# Designing a minibinder for a Pyricularia hydrophobin

The target was a hydrophobin from Pyricularia.

Target sequence: MRSFYFALLLAPTAVLSVEININPGTGELCCDQGTPDSSESCKGLGLNSYCCSQARNDNRGGCDPPRIEIFNVGRTVTSFVQGGTCKRTDSQKNVYNAFIGCAK

Starting binder: QRERRRREREMRRRRRENSELLDKMYELVRKLMQAIKNPEDGLSDKELEEIEQEFQKLVQEAPDDPDYKDDLEEIKRIFQQLVEALKKKKAA

Predicted structure:
């Protein structure tokens, strides 16, 4: 029994996680409370930088409650940081490689 | 004025229908995420096939609404990522 445990230690961590890649976009999207952006691309446009999903902020499903737990603030995203990414982990240990959106 | 109110009601109804469709698609996405994390209580091959068929049905039912086109393409992409991840785990 303990020898099988050593074999499982090499595998289970990869099996117990989910990682999702989110493509960038614009529109009325669900984002977080803010994220740093070393490029300052959003600041150059007079905007703030947020970690965003493409889950839409609509009048029935919206961002409250969110479809993706961490992206719970509706923002009008007018641009995004080219090549900019942000990693977020929800309470269920799902990992989202999301994008940096520019909004007010 | 009466035509404007009619158009407004139609727009609200359409948005509600699109939102309900997306909620169903995200529910299926969450089922796949759970299956990947819980391999002992994961999906059988039959259950995965049923989820894929239900997701395809929802895609076919999706209205051709330009306001939701990018949402639908992204959720389709996410769903496919998860199906591929689950099938890779089963093959290993």
């Amino acid at each position: 029994m303990r020898s099988f445990y050593f074999a499982l230690l090499l595998a289970p961590t990869a099996v117990l996680s989910v990682e999702i890649n989110i493509n960038p976009g614009t529109g009325e999207l669900c984002c977080d409370q803010g994220t740093p952006d070393s490029s300052e691309s959003c600041k150059g446009l007079g905007l703030n930088s947020y970690c965003c999903s493409q889950a839409r902020n609509d009048n029935r499903g919206g961002c409250d409650p969110p479809r993706i737990e961490i992206f719970n603030v509706g923002r009008t995203v007018t641009s995004f940081v080219q090549g900019g990414t942000c990693k977020r982990t929800d309470s269920q240990k799902n990992v989202y490689n999301a994008f940096i959106g520019c909004a007010k | 004025q009466r035509e404007r109110r009619r158009r407004e009601r139609e727009m609200r109804r359409r948005r509600r229908e699109n939102s309900e469709l997306l909620d169903k698609m995200y529910e299926l996405v969450r089922k796949l995420m759970q299956a990947i994390k819980n391999p002992e209580d994961g999906l059988s091959d039959k259950e995965l096939e049923e989820i894929e068929q239900e997701f395809q049905k929802l895609v076919q039912e999706a209205p051709d609404d330009p306001d939701y086109k990018d949402d639908l393409e992204e959720i389709k992409r996410i769903f496919q990522q998860l199906v591929e991840a689950l099938k890779k785990k089963k093959a290993a």

All structures and effects described here were computed, not measured.

## Where helices 1 and 3 meet the target

The first design carried Tyr26Leu, replacing a helix 1 ring that lay against the target's Arg67 and Ile68. The binder's predicted hold loosened. No reliable binding pose emerged, perhaps because leucine lacks a flat face to set against arginine.

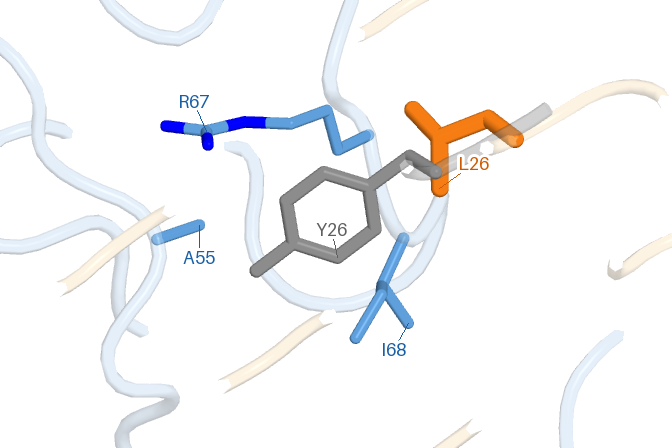
Tyr26Leu near the target's Ala55, Arg67 and Ile68, with the old side chain gray, the new one orange and target residues blue. In every panel, a dashed line is a polar contact in that particular model; the description keeps to bonds found in a majority of the models.

Leu82Val shortened a helix 3 residue that only grazed the target's Val18 and Ile20. The variant was expected to surpass the starting binder and became the best design so far. Val82 settled against Ile20, suggesting that the compact side chain fitted this hydrophobic strand better.

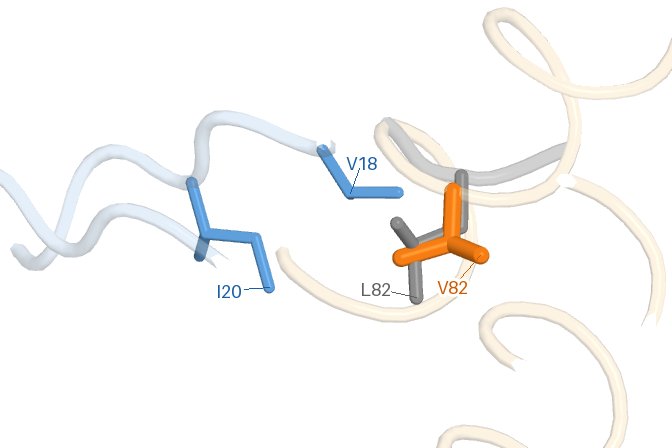
Leu82Val beside the target's Val18 and Ile20.

Lys37Glu and Asp67His came together. Lys37 had touched the target's Gln92 and hydrogen-bonded to Asn94, while Asp67's backbone bonded to the target's Arg56. Modelled binding weakened sharply. Glu37 lost the Asn94 bond and His67 hardly reached Arg56, so either mutation could have been responsible.

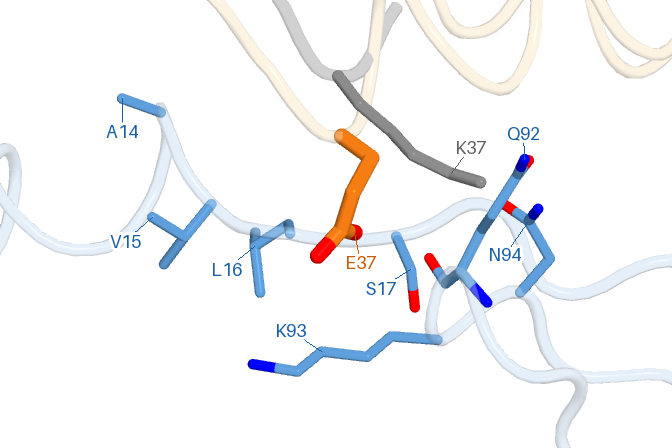
Lys37Glu near the target's Ser17, Gln92 and Asn94.

## The edges of the interface

Glu20Ala removed helix 1's salt bridge to the target's Arg60. Predicted binding was about unchanged, and the mutation was set aside. Ala20 made no lasting contact, so the bridge probably contributed little, as is common for charges exposed to water.

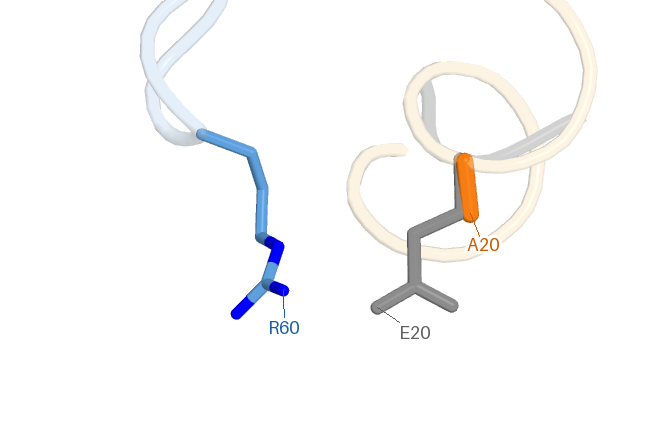
Glu20Ala beside the target's Arg60.

Pro39Tyr, in a binder loop, and Ala85Gln, in helix 3, changed residues with no steady target contact. The pair was expected to outperform the best design so far, and both were kept. Tyr39 stayed clear, whereas Gln85 hydrogen-bonded to the backbone of the target's Glu19. Reaching that strand may have helped, though an indirect effect of Tyr39 remained possible.

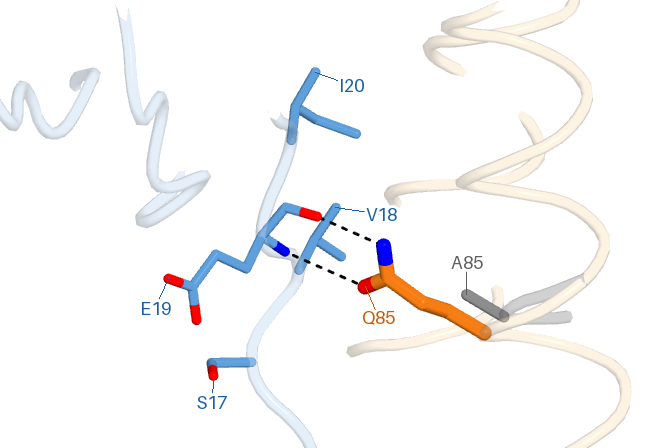
Ala85Gln near the target's Val18, Glu19 and Ile20.

Lys57Arg altered a helix 2 residue away from the target. It roughly preserved computed binding and was not retained. Arg57 also stayed out of contact and kept the same charge, which probably explains the indifference.

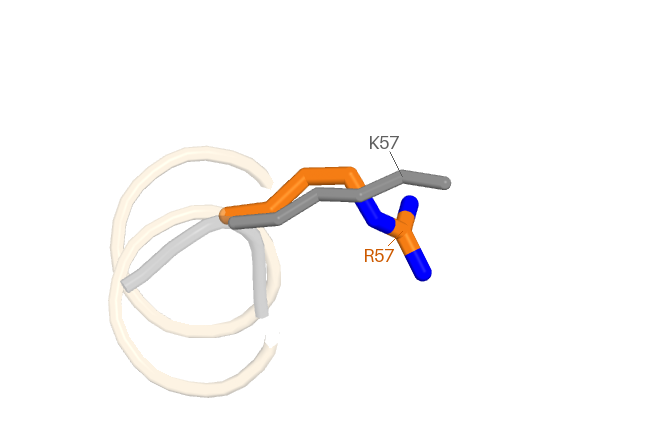
Lys57Arg, with no target residue close enough to draw.

Ser19Met and Leu22Ile changed helix 1 residues that respectively hydrogen-bonded to and leaned on the target's Arg67. The predicted hold hardly changed, and neither was kept. Ile22 maintained its contact, while Met19 gave up the hydrogen bonds and rested on the target's Arg60, possibly an even trade.

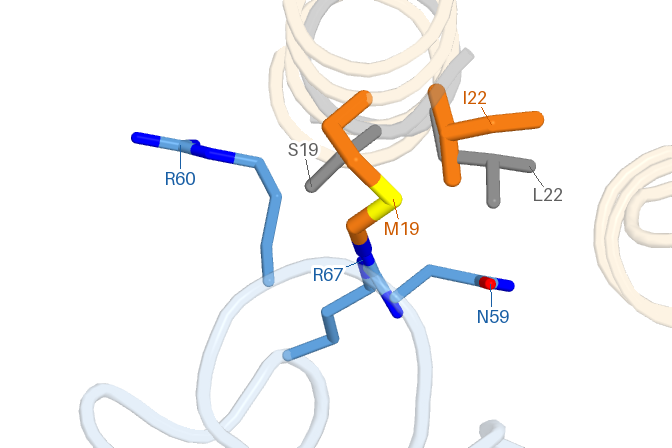
Ser19Met and Leu22Ile near the target's Asn59, Arg60 and Arg67.

Ser19Thr revisited that serine alongside Arg30Gln, whose arginine had bonded to the backbone of the target's Arg67. The variant was expected to roughly equal the best design so far, which stayed in place. Thr19 bonded to the target's Asn59 backbone and touched Arg60, while Gln30 only brushed Arg67. The original bonds seemed replaceable.

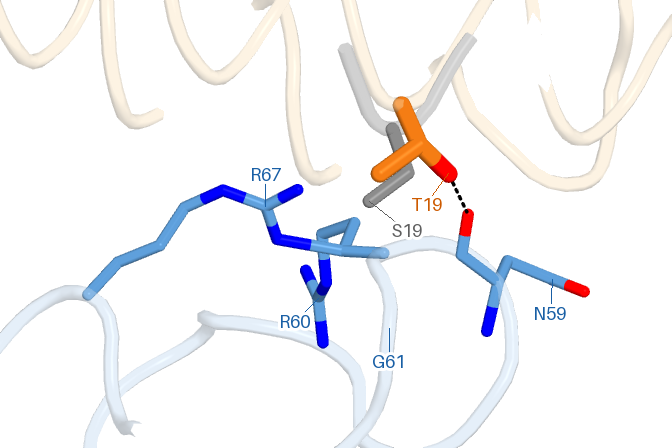
Ser19Thr near the target's Asn59, Arg60 and Arg67.

## The Arg56 loop and the neighboring strands

Gln60Asp changed a helix 2 residue out of contact, and Asp70Gln replaced helix 3's salt bridge partner for the target's Arg56. Together they tightened predicted binding and were carried forward. Asp60 made no steady contact, but Gln70 lay along Arg56 and hydrogen-bonded to it, to Gln54 and to the Thr26 backbone. An amide both donates and accepts hydrogen bonds, which may suit this polar patch, though neither mutation was tested alone.

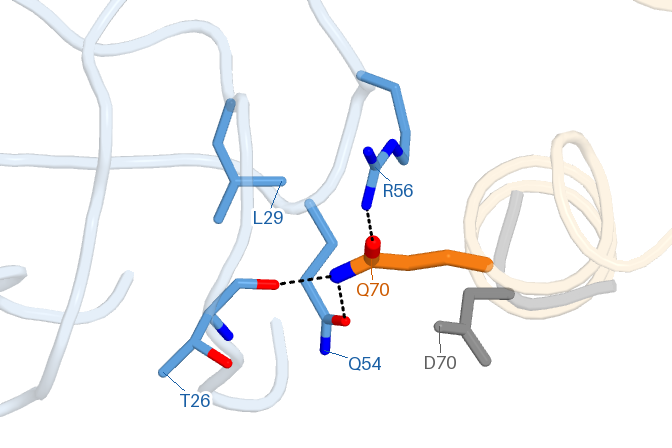
Asp70Gln among the target's Thr26, Gln54 and Arg56.

Met33Phe and Asp67Tyr came next. Met33 had nestled against the target's Val18, Ile20 and Asn94, and Asp67's backbone now bonded to the target's Asn59. The modelled hold loosened greatly. Phe33 kept the same neighbors and Tyr67 shifted to Arg56, but the binder's Lys37 lost its bonds to Gln92 and Asn94. Either ring may have nudged the binder out of position.

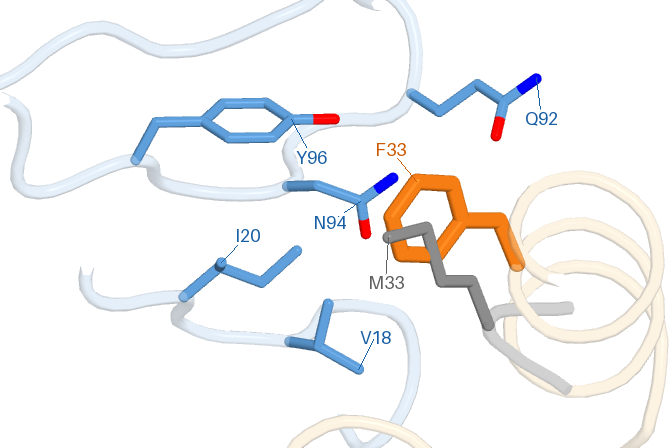
Met33Phe near the target's Val18, Ile20 and Asn94.

Ile36Tyr replaced a contact with the target's Val18, and Gln85Lys replaced the glutamine bonded to Glu19's backbone. The variant was expected to fall short of the best design so far. Tyr36 touched Ser17 and Val18, while Lys85 met Glu19 without that hydrogen bond. The lost bond or the added bulk might have been the cost.

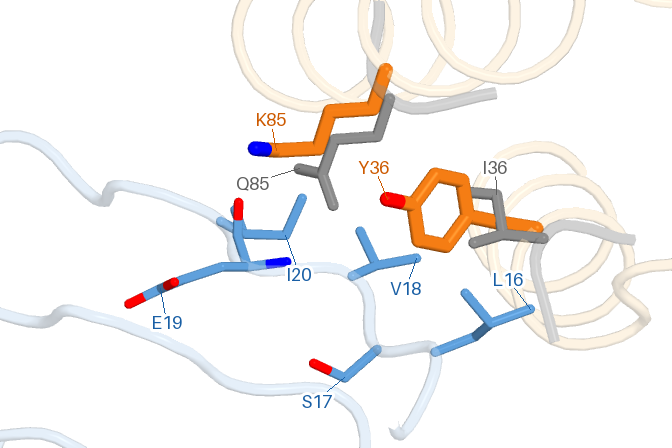
Ile36Tyr and Gln85Lys along the target's Ser17, Val18 and Glu19.

Tyr26Phe removed the hydroxyl from the ring resting on the target's Arg67. Computed binding was largely preserved, and tyrosine stayed. Phe26 lay against Arg67 and Ile68. Read alongside the leucine result, this suggested that the aromatic ring mattered and the hydroxyl did not.

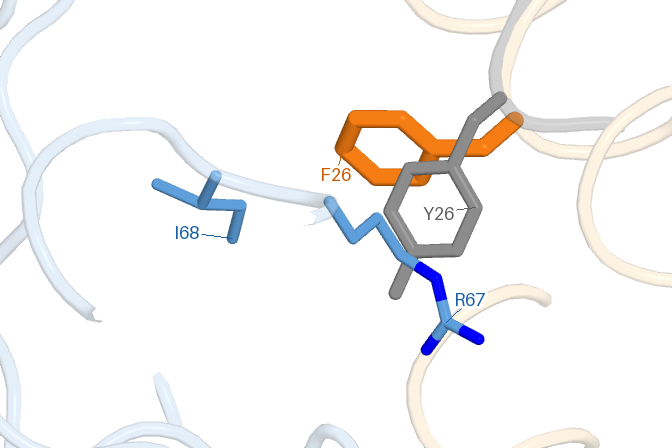
Tyr26Phe beside the target's Arg67 and Ile68.

Asp71Leu and Gln85Ile changed two polar helix 3 residues. Asp71 had bonded to the target's Asn59 and Arg56 backbone, and Gln85 to the Glu19 backbone. The predicted hold became far weaker. No dependable pose was found, plausibly because neither hydrophobic side chain could supply those hydrogen bonds.

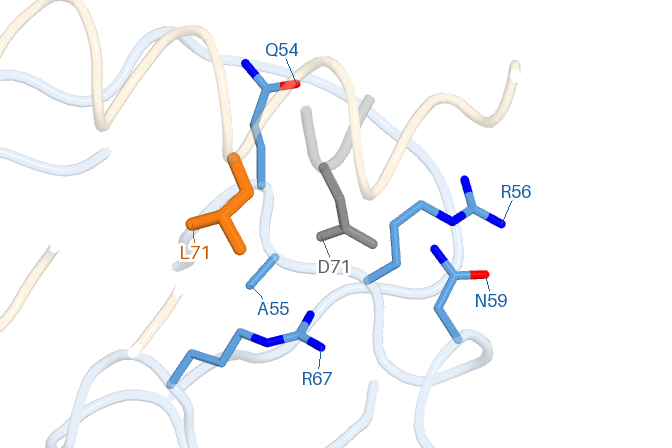
Asp71Leu, laid onto the earlier design's pose, near the target's Arg56 and Asn59.

## Around the target's Asn59 and Gln54

Lys37Leu replaced the lysine bonded to the target's Asn94 and Gln92 backbone, and Tyr68Ser replaced a tyrosine that touched Asn59 and bonded to its backbone. The variant was expected to bind less well than the best design so far. Leu37 turned to Ser17 and Val18, and Ser68 fell out of contact. Losing these polar links may have hurt, though the two effects could not be separated.

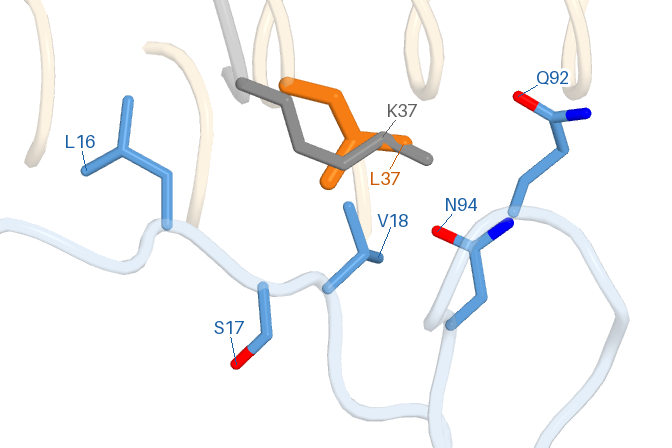
Lys37Leu near the target's Val18, Gln92 and Asn94.

Gln70Tyr and Glu74Thr were then paired in helix 3. Gln70 had linked the target's Thr26, Gln54 and Arg56, while Glu74 bonded to the backbone of Gln54 and Ala55. The mutations loosened predicted binding. Tyr70 only skimmed Gln54, and Thr74 touched it without bonding, so the loss probably reflected a dismantled network with little packing in return.

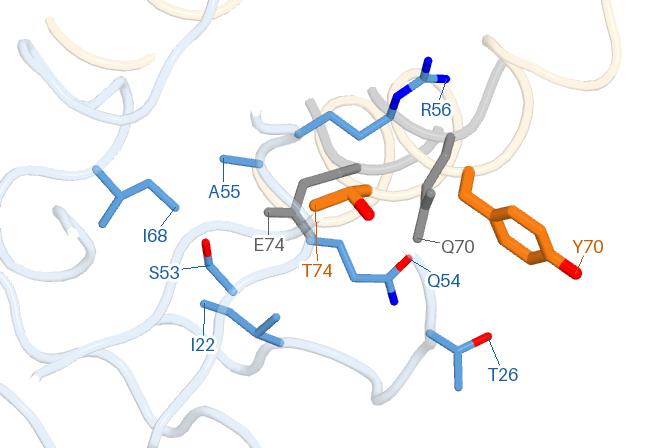
Gln70Tyr and Glu74Thr near the target's Thr26, Gln54, Ala55 and Arg56.

Leu22Ile, at a contact with the target's Arg67, returned with Tyr68Val, at the contact with Asn59. The modelled hold was essentially unchanged, and neither was adopted. Ile22 still met Arg67, while Val68 scarcely reached Asn59. The tyrosine thus seemed dispensable, pointing tentatively to Lys37Leu as the cause of the earlier pair's decline.

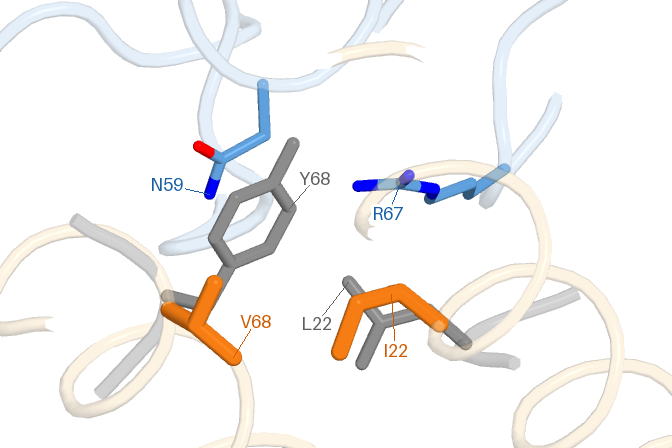
Leu22Ile and Tyr68Val near the target's Asn59 and Arg67.

Glu74Phe replaced the glutamate bonded to the backbone of the target's Gln54 and Ala55. The variant was expected to surpass the best design so far and was kept. Phe74 packed among the target's Ile22, Ser53, Gln54, Ala55 and Ile68. Its ring probably filled a partly hydrophobic hollow that suited charged glutamate less well and that threonine was too small to span.

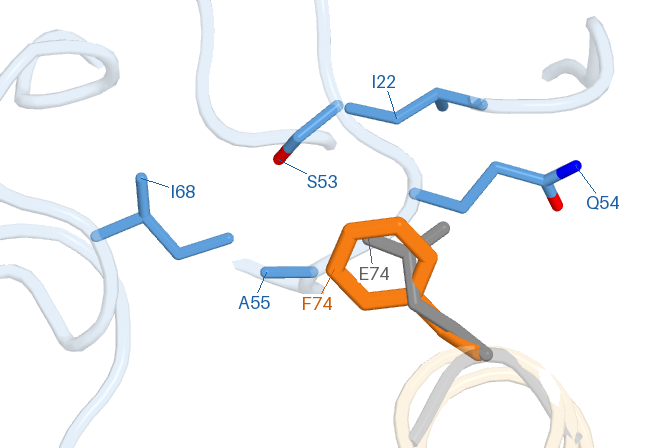
Glu74Phe among the target's Ile22, Ser53, Gln54, Ala55 and Ile68.

## The whole interface

The best design overall combined Pro39Tyr, Gln60Asp, Asp70Gln, Glu74Phe, Leu82Val and Ala85Gln. It was predicted to bind far better than the starting binder, with a confidently modelled interface.

Final binder: QRERRRREREMRRRRRENSELLDKMYELVRKLMQAIKNYEDGLSDKELEEIEQEFQKLVDEAPDDPDYKQDLEFIKRIFQQVVEQLKKKKAA

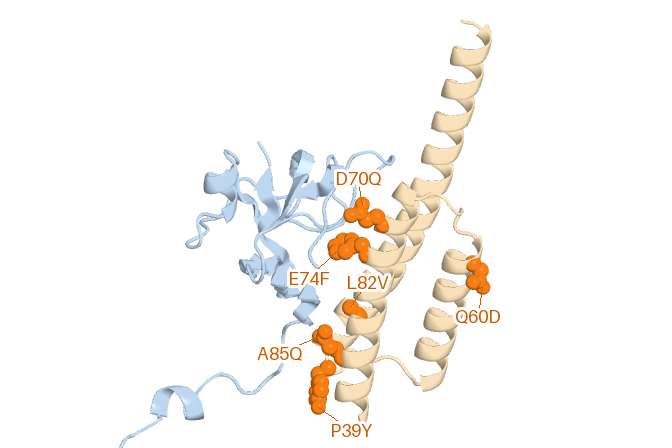
The final complex, with the target pale blue, the binder pale orange and side chains that differ from the start as orange spheres.

The predictions favored an aromatic ring at binder position 26 against the target's Arg67, and phenylalanine at 74 between the target's Ile22 and Ile68. The binder's hydrophobic Met33, Ile36 and Ile78 covered the strand bearing Val18 and Ile20. Valine was preferred to leucine at 82, although its own contact did not persist.

Around this core, the predictions favored hydrogen-bonding side chains on the binder: Lys37 toward Gln92 and Asn94, Gln70 and Asp71 toward the Arg56 loop, and Gln85 toward the Glu19 backbone. Binder positions 19, 20, 22, 30 and 57 tolerated the changes tried.

The clearest thing to avoid was leucine at 26. Designs that replaced those hydrogen-bonding residues, or put rings at 33, 36 or 67, were also predicted to bind less well, though that evidence came only from paired mutations.